Engineer: The target is an FeS cluster biogenesis domain-containing protein from Nitrospirota, possibly just one domain of it. Its sequence is: MNTPDTTTPAPVVTLSESAVKEVKRLINVQGMTEGGLRLGVKGGGCSGLSYTINFDDKIGQYDAVYDIEGIKVIVDAKSAIYLQGTQLDFQKDLMGGQFKFVNPNANKTCGCGESFSA

The starting design is a 90-residue minibinder: GSPALMDRKMRRFERLLRKLYPEPEDRALRRDLLRRARRRPEAVLIAFRNVAALVRRNEFGFPGYPSREEVLGDFEEIIRILEEMIRAQQ

Backbone model:
């Protein structure tokens, strides 16, 4: 029986219910039972930064690791600054769906070119 | 704050960012943080404070740092610089 612990530190990043379901589906379909979901940020793209989402079976000394709903979530230290307070979501669309990072506490569309930066 | 003092604070911040983000592929990340800190240092400060707390509790560090204590020392210096920038803008 899981007893909620309100004093547990929040992870750098959270997953929406739909993201959890889709990650678990991918793990089952692909047979990726030994790895974790690696979330990160790198340079690139129109806005200058891009989010990265990968399954990775390697955890290094520079990684934070969280258990979110049975999913091992891996965030490297450099990405943590950018991912702090964001949520990974999975949004169905006409082409099947895609993962997206959203900032629920900002909850705004930026009028500048930096709206998709962390 | 005077423009010269703000420039000095930004140079100190940039030097610390080069330690945290030393690789060529990190350049875009450094530039983005510098831009944000110049315009809106409050959000950058919150991010560094929150991650510093995670570093204190967790066993992760940054490439190029021999210890968690050194990472935290540089985080605390960054936090102090950002606090100075915010006060100078008031």
């Amino acid at each position: 029986m899981n007893t909620p612990d309100t004093t547990t530190p929040a992870p750098v990043v959270t997953l929406s219910e739909s993201a959890v379901k889709e990650v678990k589906r991918l793990i089952n379909v692909q047979g990726m039972t030994e790895g974790g979901l690696r979330l990160g940020v790198k340079g690139g793209g129109c806005s200058g930064l891009s989010y990265t989402i990968n399954f990775d079976d390697k955890i290094g000394q520079y990684d934070a690791v969280y258990d979110i709903e049975g999913i091992k979530v891996i965030v490297d230290a450099k990405s943590a600054i950018y991912l702090q307070g964001t949520q990974l979501d999975f949004q169905k669309d006409l082409m099947g769906g895609q993962f997206k990072f959203v900032n629920p506490n900002a909850n705004k569309t930026c009028g500048c070119g930096e709206s998709f930066s962390a | 704050g005077s423009p010269a003092l703000m420039d000095r604070k930004m140079r100190r911040f940039e030097r610390l960012l080069r330690k945290l983000y030393p690789e060529p592929e990190d350049r875009a990340l450094r530039r983005d943080l510098l831009r944000r800190a110049r315009r809106r240092p409050e959000a950058v400060l919150i991010a560094f404070r929150n991650v510093a707390a995670l570093v204190r509790r967790n066993e992760f560090g940054f490439p190029g740092y021999p210890s968690r204590e050194e990472v935290l020392g540089d985080f605390e210096e960054i936090i102090r610089i950002l606090e100075e920038m915010i006060r100078a803008q008031q």

Where does it sit?

Analyst: The site centres on target helix residues A77, K78, A80, I81 and Y82, flanked by strands bearing L49 and A64 and loops bearing P9, Y62 and Q84. The binder meets it mainly through its second and third helices and nearby loops. Every structure and outcome here is a prediction, with no measurement behind it. Each variant is built on and compared with the best design so far, called the reference.

Engineer: What does Y21F/F75Y do to the starting binder?

Analyst: Predicted binding is reduced. Binder loop residue Y21 hydrogen-bonds to the backbone of target K78, which phenylalanine, lacking the hydroxyl, cannot do. In the fourth helix, Y75 only grazes target I81, where F75 rests firmly. Either loss could outweigh a new hydrogen bond from binder D32 to target Y82.

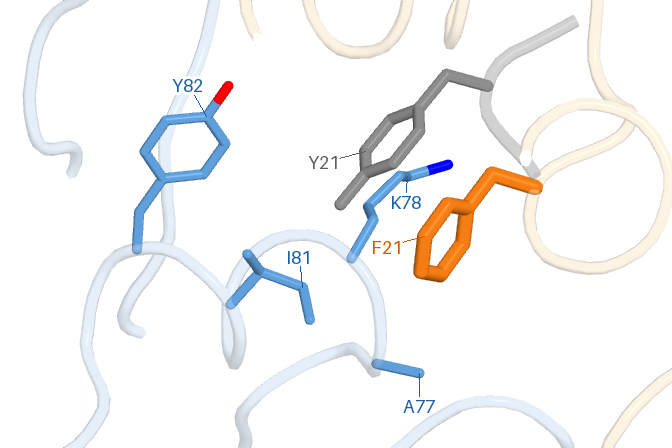
Y21F beside target K78, I81 and Y82, with the old side chain gray, the new one orange and target residues blue. These views use one predicted model apiece and draw its polar contacts as dashes; some don't hold up in repeat predictions, and the text doesn't count them.

Engineer: How about L20Y/A28G?

Analyst: It comes out behind in the prediction. Position 20 has only marginal contact with target K78 either way. Glycine at 28 gives up faint contacts with target G43 and L49, and binder D32 comes off target Y82. Glycine may loosen the second helix, though its effect is not isolated.

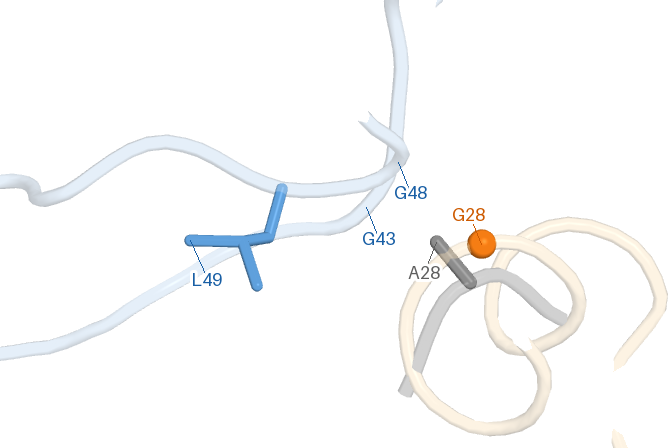
A28G near target G43, G48 and L49.

Engineer: And V51A?

Analyst: Predicted binding is essentially unchanged. In the third helix, valine sits against target A80 and I81, while alanine just brushes I81. Binder L29 and F62 pick up contacts with target V41 and I81, respectively, which may compensate. The reference keeps valine.

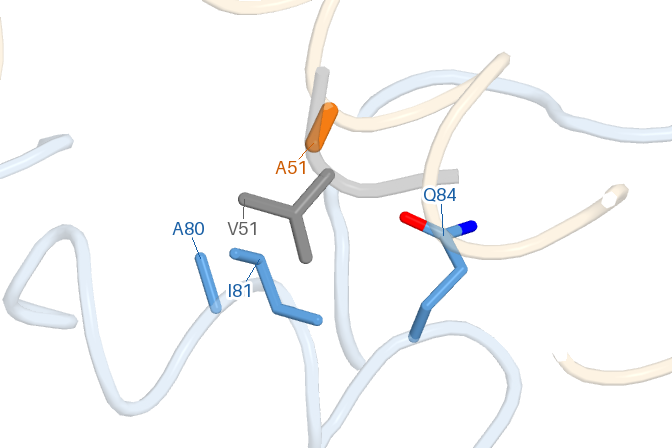
V51A with target A80, I81 and Q84.

Engineer: What happens with R36A/P63I?

Analyst: That is a large predicted loss. In the reference, R36 on the second helix reaches target A118, and loop residue P63 lies against target Y62 and K78. The variant cannot be placed reliably, so its contacts are unknown. Proline's ring may hold the loop in shape, but removing the arginine could also be responsible.

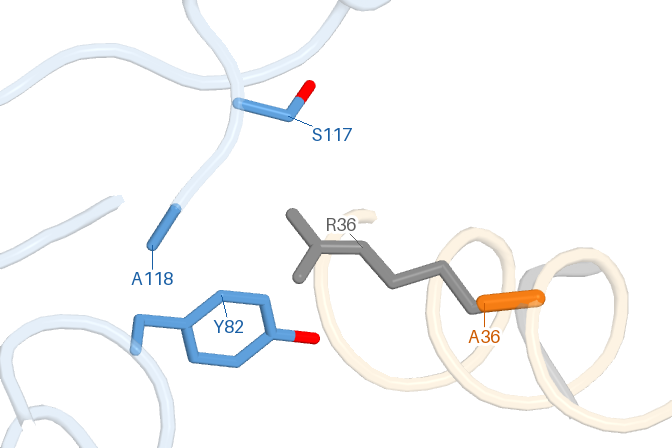
R36A overlaid on the earlier design's pose, with target Y82, S117 and A118.

Engineer: What about A28F/E59Q?

Analyst: It comes out about level in the prediction. Phenylalanine covers target G43, whose lack of a side chain leaves backbone accessible, while binder loop position 59 stays peripheral. Binder F62 loses contact with target K78. The starting design remains the reference.

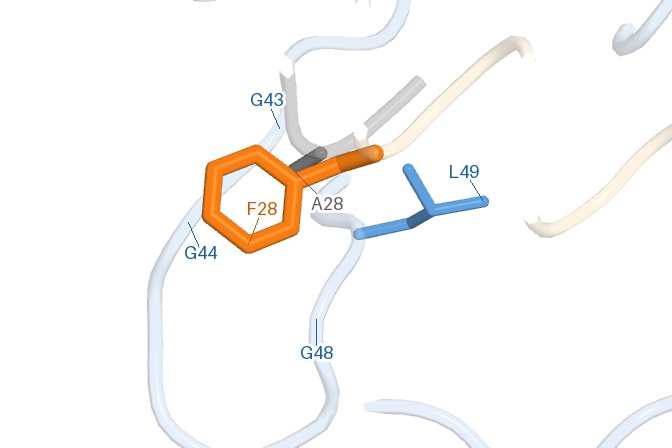
A28F beside target G43, G44, G48 and L49.

Engineer: How does E23P/F62W fare?

Analyst: Predicted binding is improved, and this becomes the reference. Both positions lie in loops. Tryptophan meets target A77 and K78 as phenylalanine does, and its larger ring may cover the alanine and the lysine's carbon chain better. P23 drops a faint contact with target K78 but might stiffen its loop. Neither substitution can take sole credit.

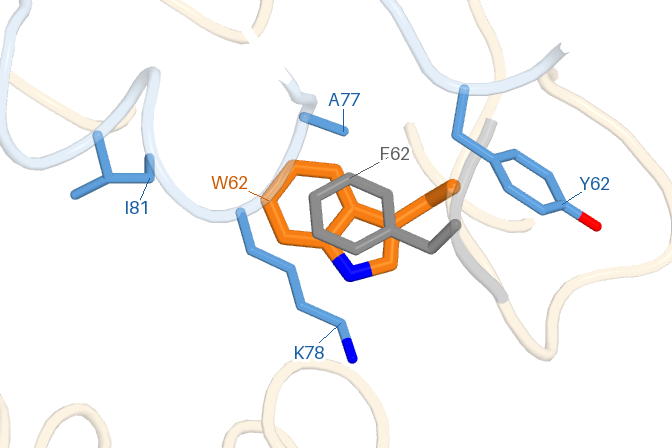
F62W with target Y62, A77, K78 and I81.

Engineer: What does A47G do?

Analyst: It is expected to make little difference. Alanine and glycine at this third-helix position both skim target I81 and Q84, so the methyl group seems to contribute little. Alanine stays.

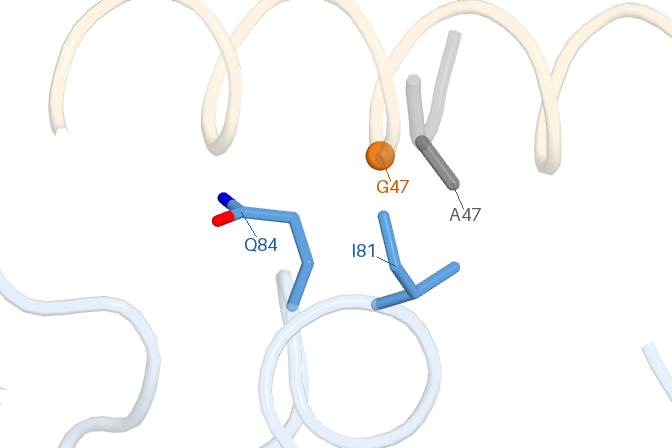
A47G next to target I81 and Q84.

Engineer: And A47V/R57M?

Analyst: This variant is expected to be a weaker binder. Valine makes fuller contact with target I81, as does binder W62, and methionine keeps arginine's contact with target P9. Those contacts don't explain the result. Valine's branched side chain may suit the helix poorly, or the lost charge may matter.

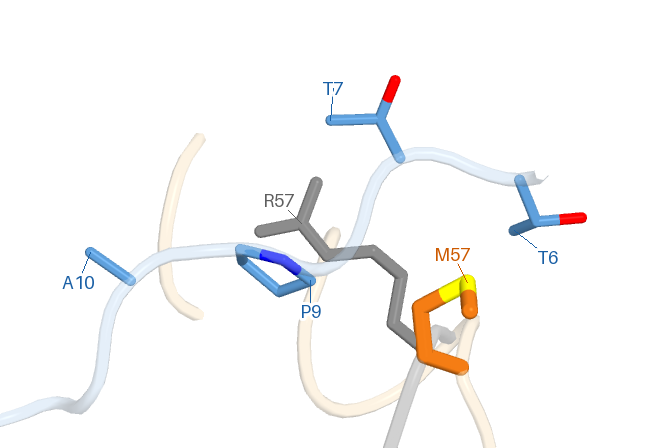
R57M near target T6, T7, P9 and A10.

Engineer: What comes of P22N/N50I?

Analyst: The pair is expected to hurt. Binder loop position 22 loses a glancing contact with target K78, while I50 in the third helix still meets target Q84. Isoleucine cannot hydrogen-bond to that glutamine through its side chain, and losing proline may relax the loop, but both explanations are tentative.

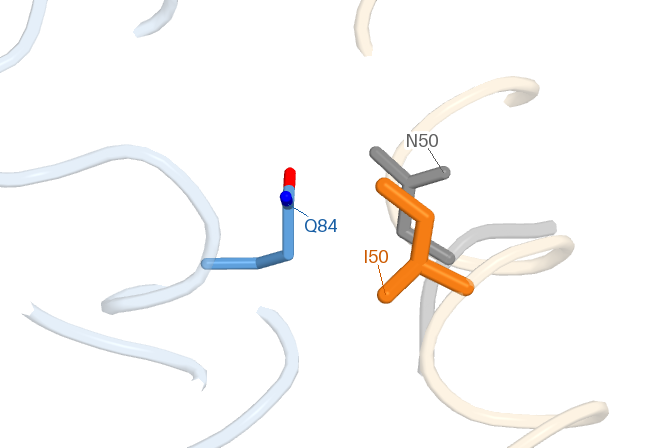
N50I beside target Q84.

Engineer: How about R57Y/F60M?

Analyst: It comes out ahead in the prediction, so both substitutions carry forward. Y57 on the third helix lies against target T7 as well as P9. In the adjoining loop, M60 keeps the contacts with target A64 and A77 and adds Y62 and D63, while binder L54 now meets A64. A flat ring may suit the target's proline-containing loop, and flexible methionine may fit the neighbouring surface, though their shares are unknown.

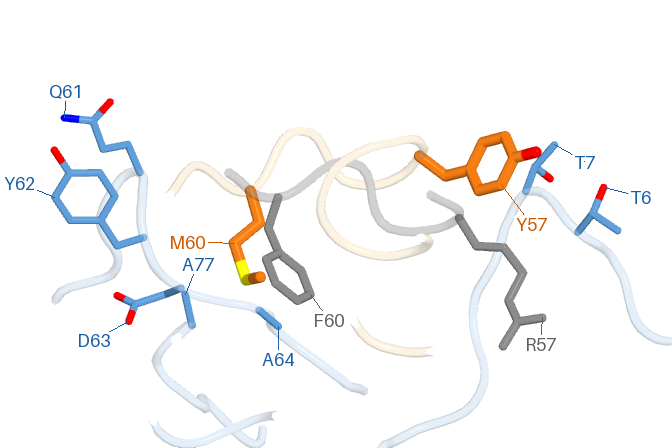
R57Y/F60M with target T7, Y62, D63, A64 and A77.

Engineer: What does A53R change?

Analyst: The prediction shows no real gain or loss. Alanine on the third helix already touches target P9, and arginine finds no further partner despite its length. The reference stands.

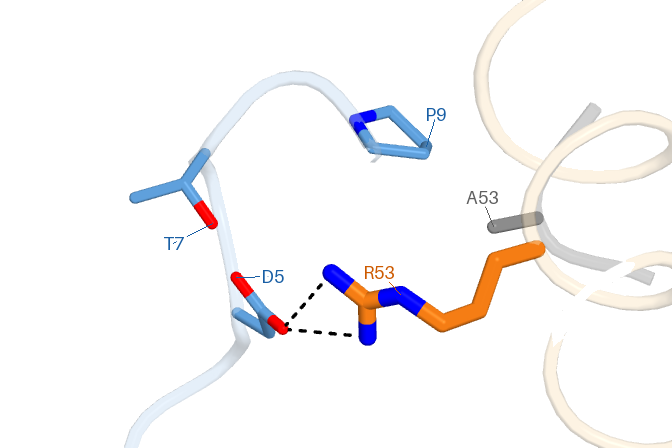
A53R near target D5, T7 and P9.

Engineer: And L29Q/Y57R?

Analyst: Predicted binding is reduced. Glutamine in the second helix retains target L49 and Y82, including the hydrogen bond from its own backbone to Y82, but loses V41. Arginine gives up target T7, and binder A53 and L54 lose contacts with target P9, A64 and Y66. A polar amide probably suits leucine's hydrophobic surroundings less well, although the reversal at 57 could also explain the decline.

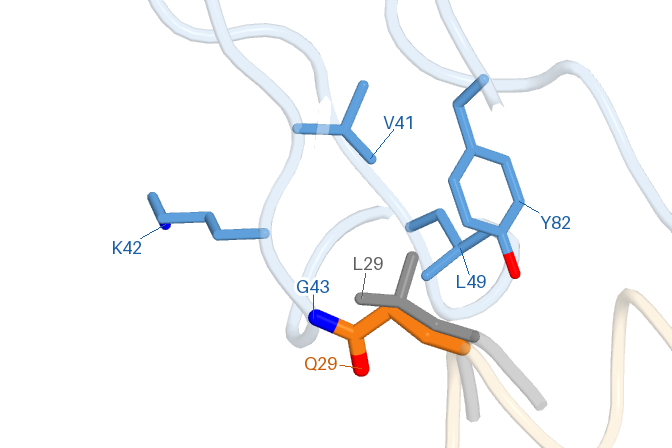
L29Q among target V41, L49 and Y82.

Engineer: What about A28F by itself?

Analyst: Predicted binding stays about the same. The ring again settles over target G43, replacing alanine's light contacts with G43, G48 and L49. Covering this edge seems to add little, and the substitution is not kept.

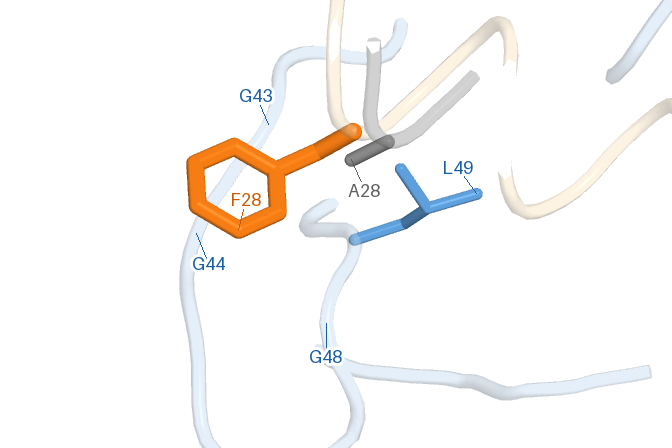
A28F with target G43, G44, G48 and L49.

Engineer: How does L29F compare?

Analyst: It roughly ties with the reference in the prediction. Phenylalanine preserves the contacts with target V41, L49 and Y82 and the backbone hydrogen bond, and also reaches target K42. This patch apparently accepts either hydrophobic side chain. Leucine stays.

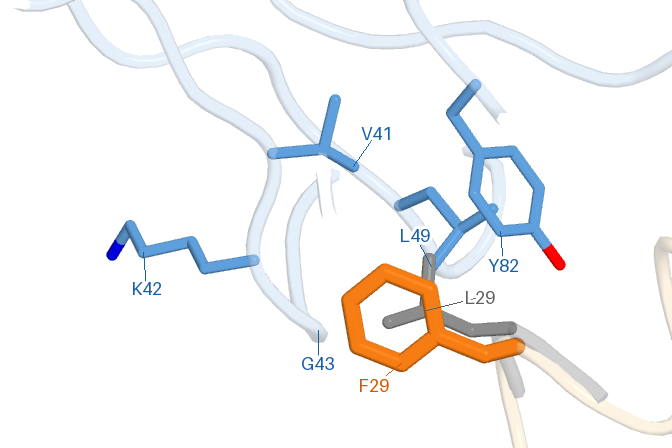
L29F among target V41, K42, L49 and Y82.

Engineer: What happens with P22H/W62S?

Analyst: Predicted binding is sharply reduced. Neither new residue keeps a stable contact, so tryptophan's cover over target A77 and K78 disappears. The binder shifts, separating its Y21 from target Y82 and its L33 from target I81, despite new hydrogen bonds to target Y82 and Q84. Small, polar serine is a plausible cause, but this variant also removes P22, as another unfavourable one does.

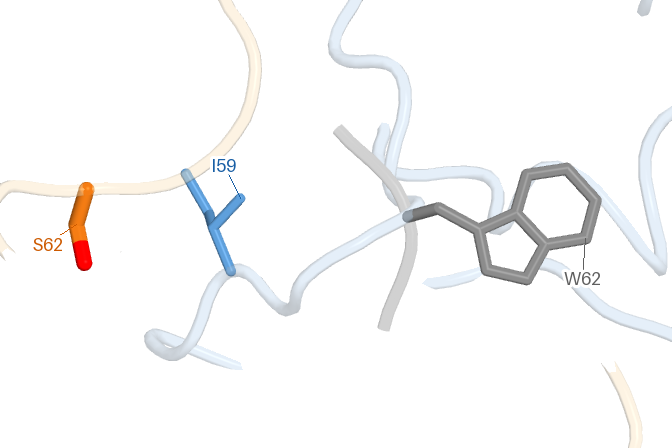
W62S with target I59, the old binder overlaid on the new pose.

Engineer: And R40F/V51H?

Analyst: It falls far behind in the prediction. In the reference, loop residue R40 hardly reaches target N105, whereas V51 nestles against A80 and I81. No dependable arrangement emerges for the variant. Since alanine is tolerated at 51, histidine may be too bulky or polar there, though R40F could contribute.

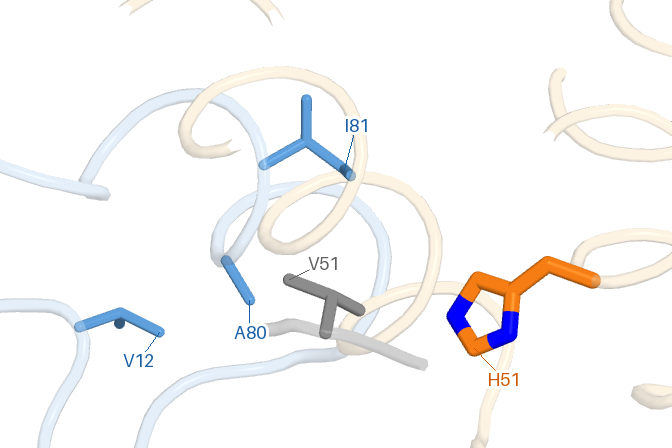
V51H overlaid on the earlier design's pose, with target V12, A80 and I81.

Engineer: What does L54Y do?

Analyst: It gives a predicted gain and becomes the reference. On the third helix, tyrosine keeps leucine's contacts with target P9, A64 and Y66 and adds a hydrogen bond to the backbone of V65. Binder N50 also gains a hydrogen bond to the backbone of target A10, and binder I46 meets target Q84. The ring probably preserves the hydrophobic fit while its hydroxyl reaches a polar group on the strand.

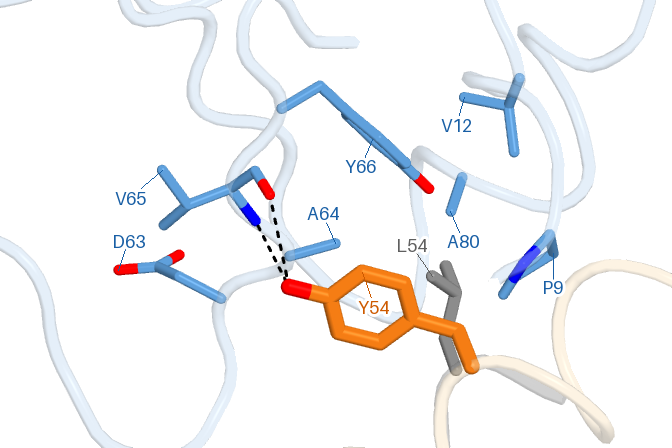
L54Y with target P9, A64, V65 and Y66.

Engineer: How does A53R fare on this reference?

Analyst: Again, predicted binding is effectively unchanged. Both side chains contact target P9, and the added charge brings no evident benefit, so alanine remains.

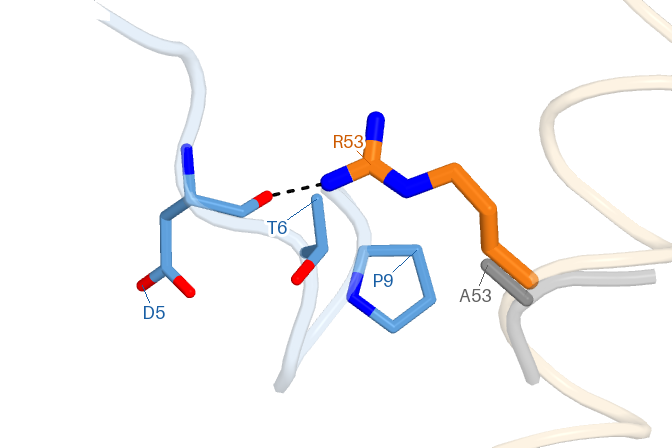
A53R beside target D5, T6 and P9.

Engineer: What about Y21R?

Analyst: That is expected to be a much weaker binder. Arginine still touches target K78 but loses the hydrogen bond to its backbone and the contact with Y82. Binder D26 and D32 lose packing against target K78 and Y82, respectively, and the backbone hydrogen bond between binder G61 and target Q61 disappears. Both replacements at 21 lose the bond to K78, suggesting that it matters, and arginine also puts a positive charge beside that lysine.

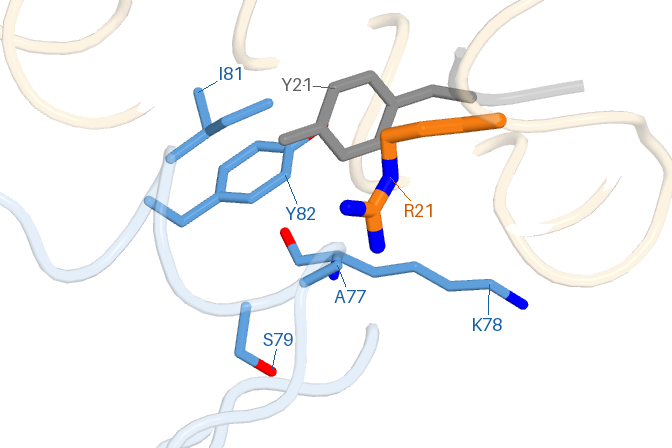
Y21R near target K78, I81 and Y82.

Engineer: Which design is best overall?

Analyst: The one carrying E23P/L54Y/R57Y/F60M/F62W. It comes out far ahead of the start in the prediction, with a confidently modelled interface. Its sequence is: GSPALMDRKMRRFERLLRKLYPPPEDRALRRDLLRRARRRPEAVLIAFRNVAAYVRYNEMGWPGYPSREEVLGDFEEIIRILEEMIRAQQ

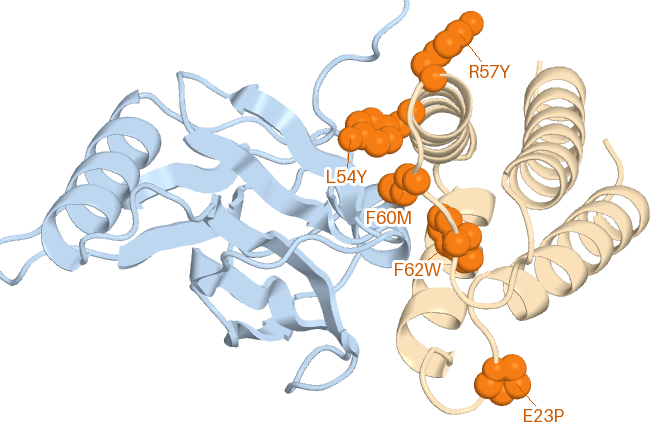
The final complex, with the target pale blue, the binder pale orange and side chains that differ from the start as orange spheres.

Engineer: What does this target want from a binder?

Analyst: The predictions favor hydrophobic cover over the target helix, bordered by hydrogen bonds to target backbone. Around target K78, that means binder tyrosine at 21 and a large aromatic at 62, alongside P63 and a salt bridge from D26. Binder L33, F48, V51 and F75 surround target I81. Binder position 51 accepts valine or alanine, and 29 takes leucine or phenylalanine against target L49 and Y82.

Toward target P9 and A64, the clearest preference is binder tyrosine at 54, which combines packing with a hydrogen bond. Y57 and M60 are supported as a pair, as are P23 and W62. Extra bulk at binder position 28 or 53 brings no predicted benefit.

The predictions argue most directly against arginine at 21. With less certainty, because the substitutions come in pairs, they also disfavor serine at 62, histidine at 51, glutamine at 29, and removing R36 or the loop prolines at 22 and 63.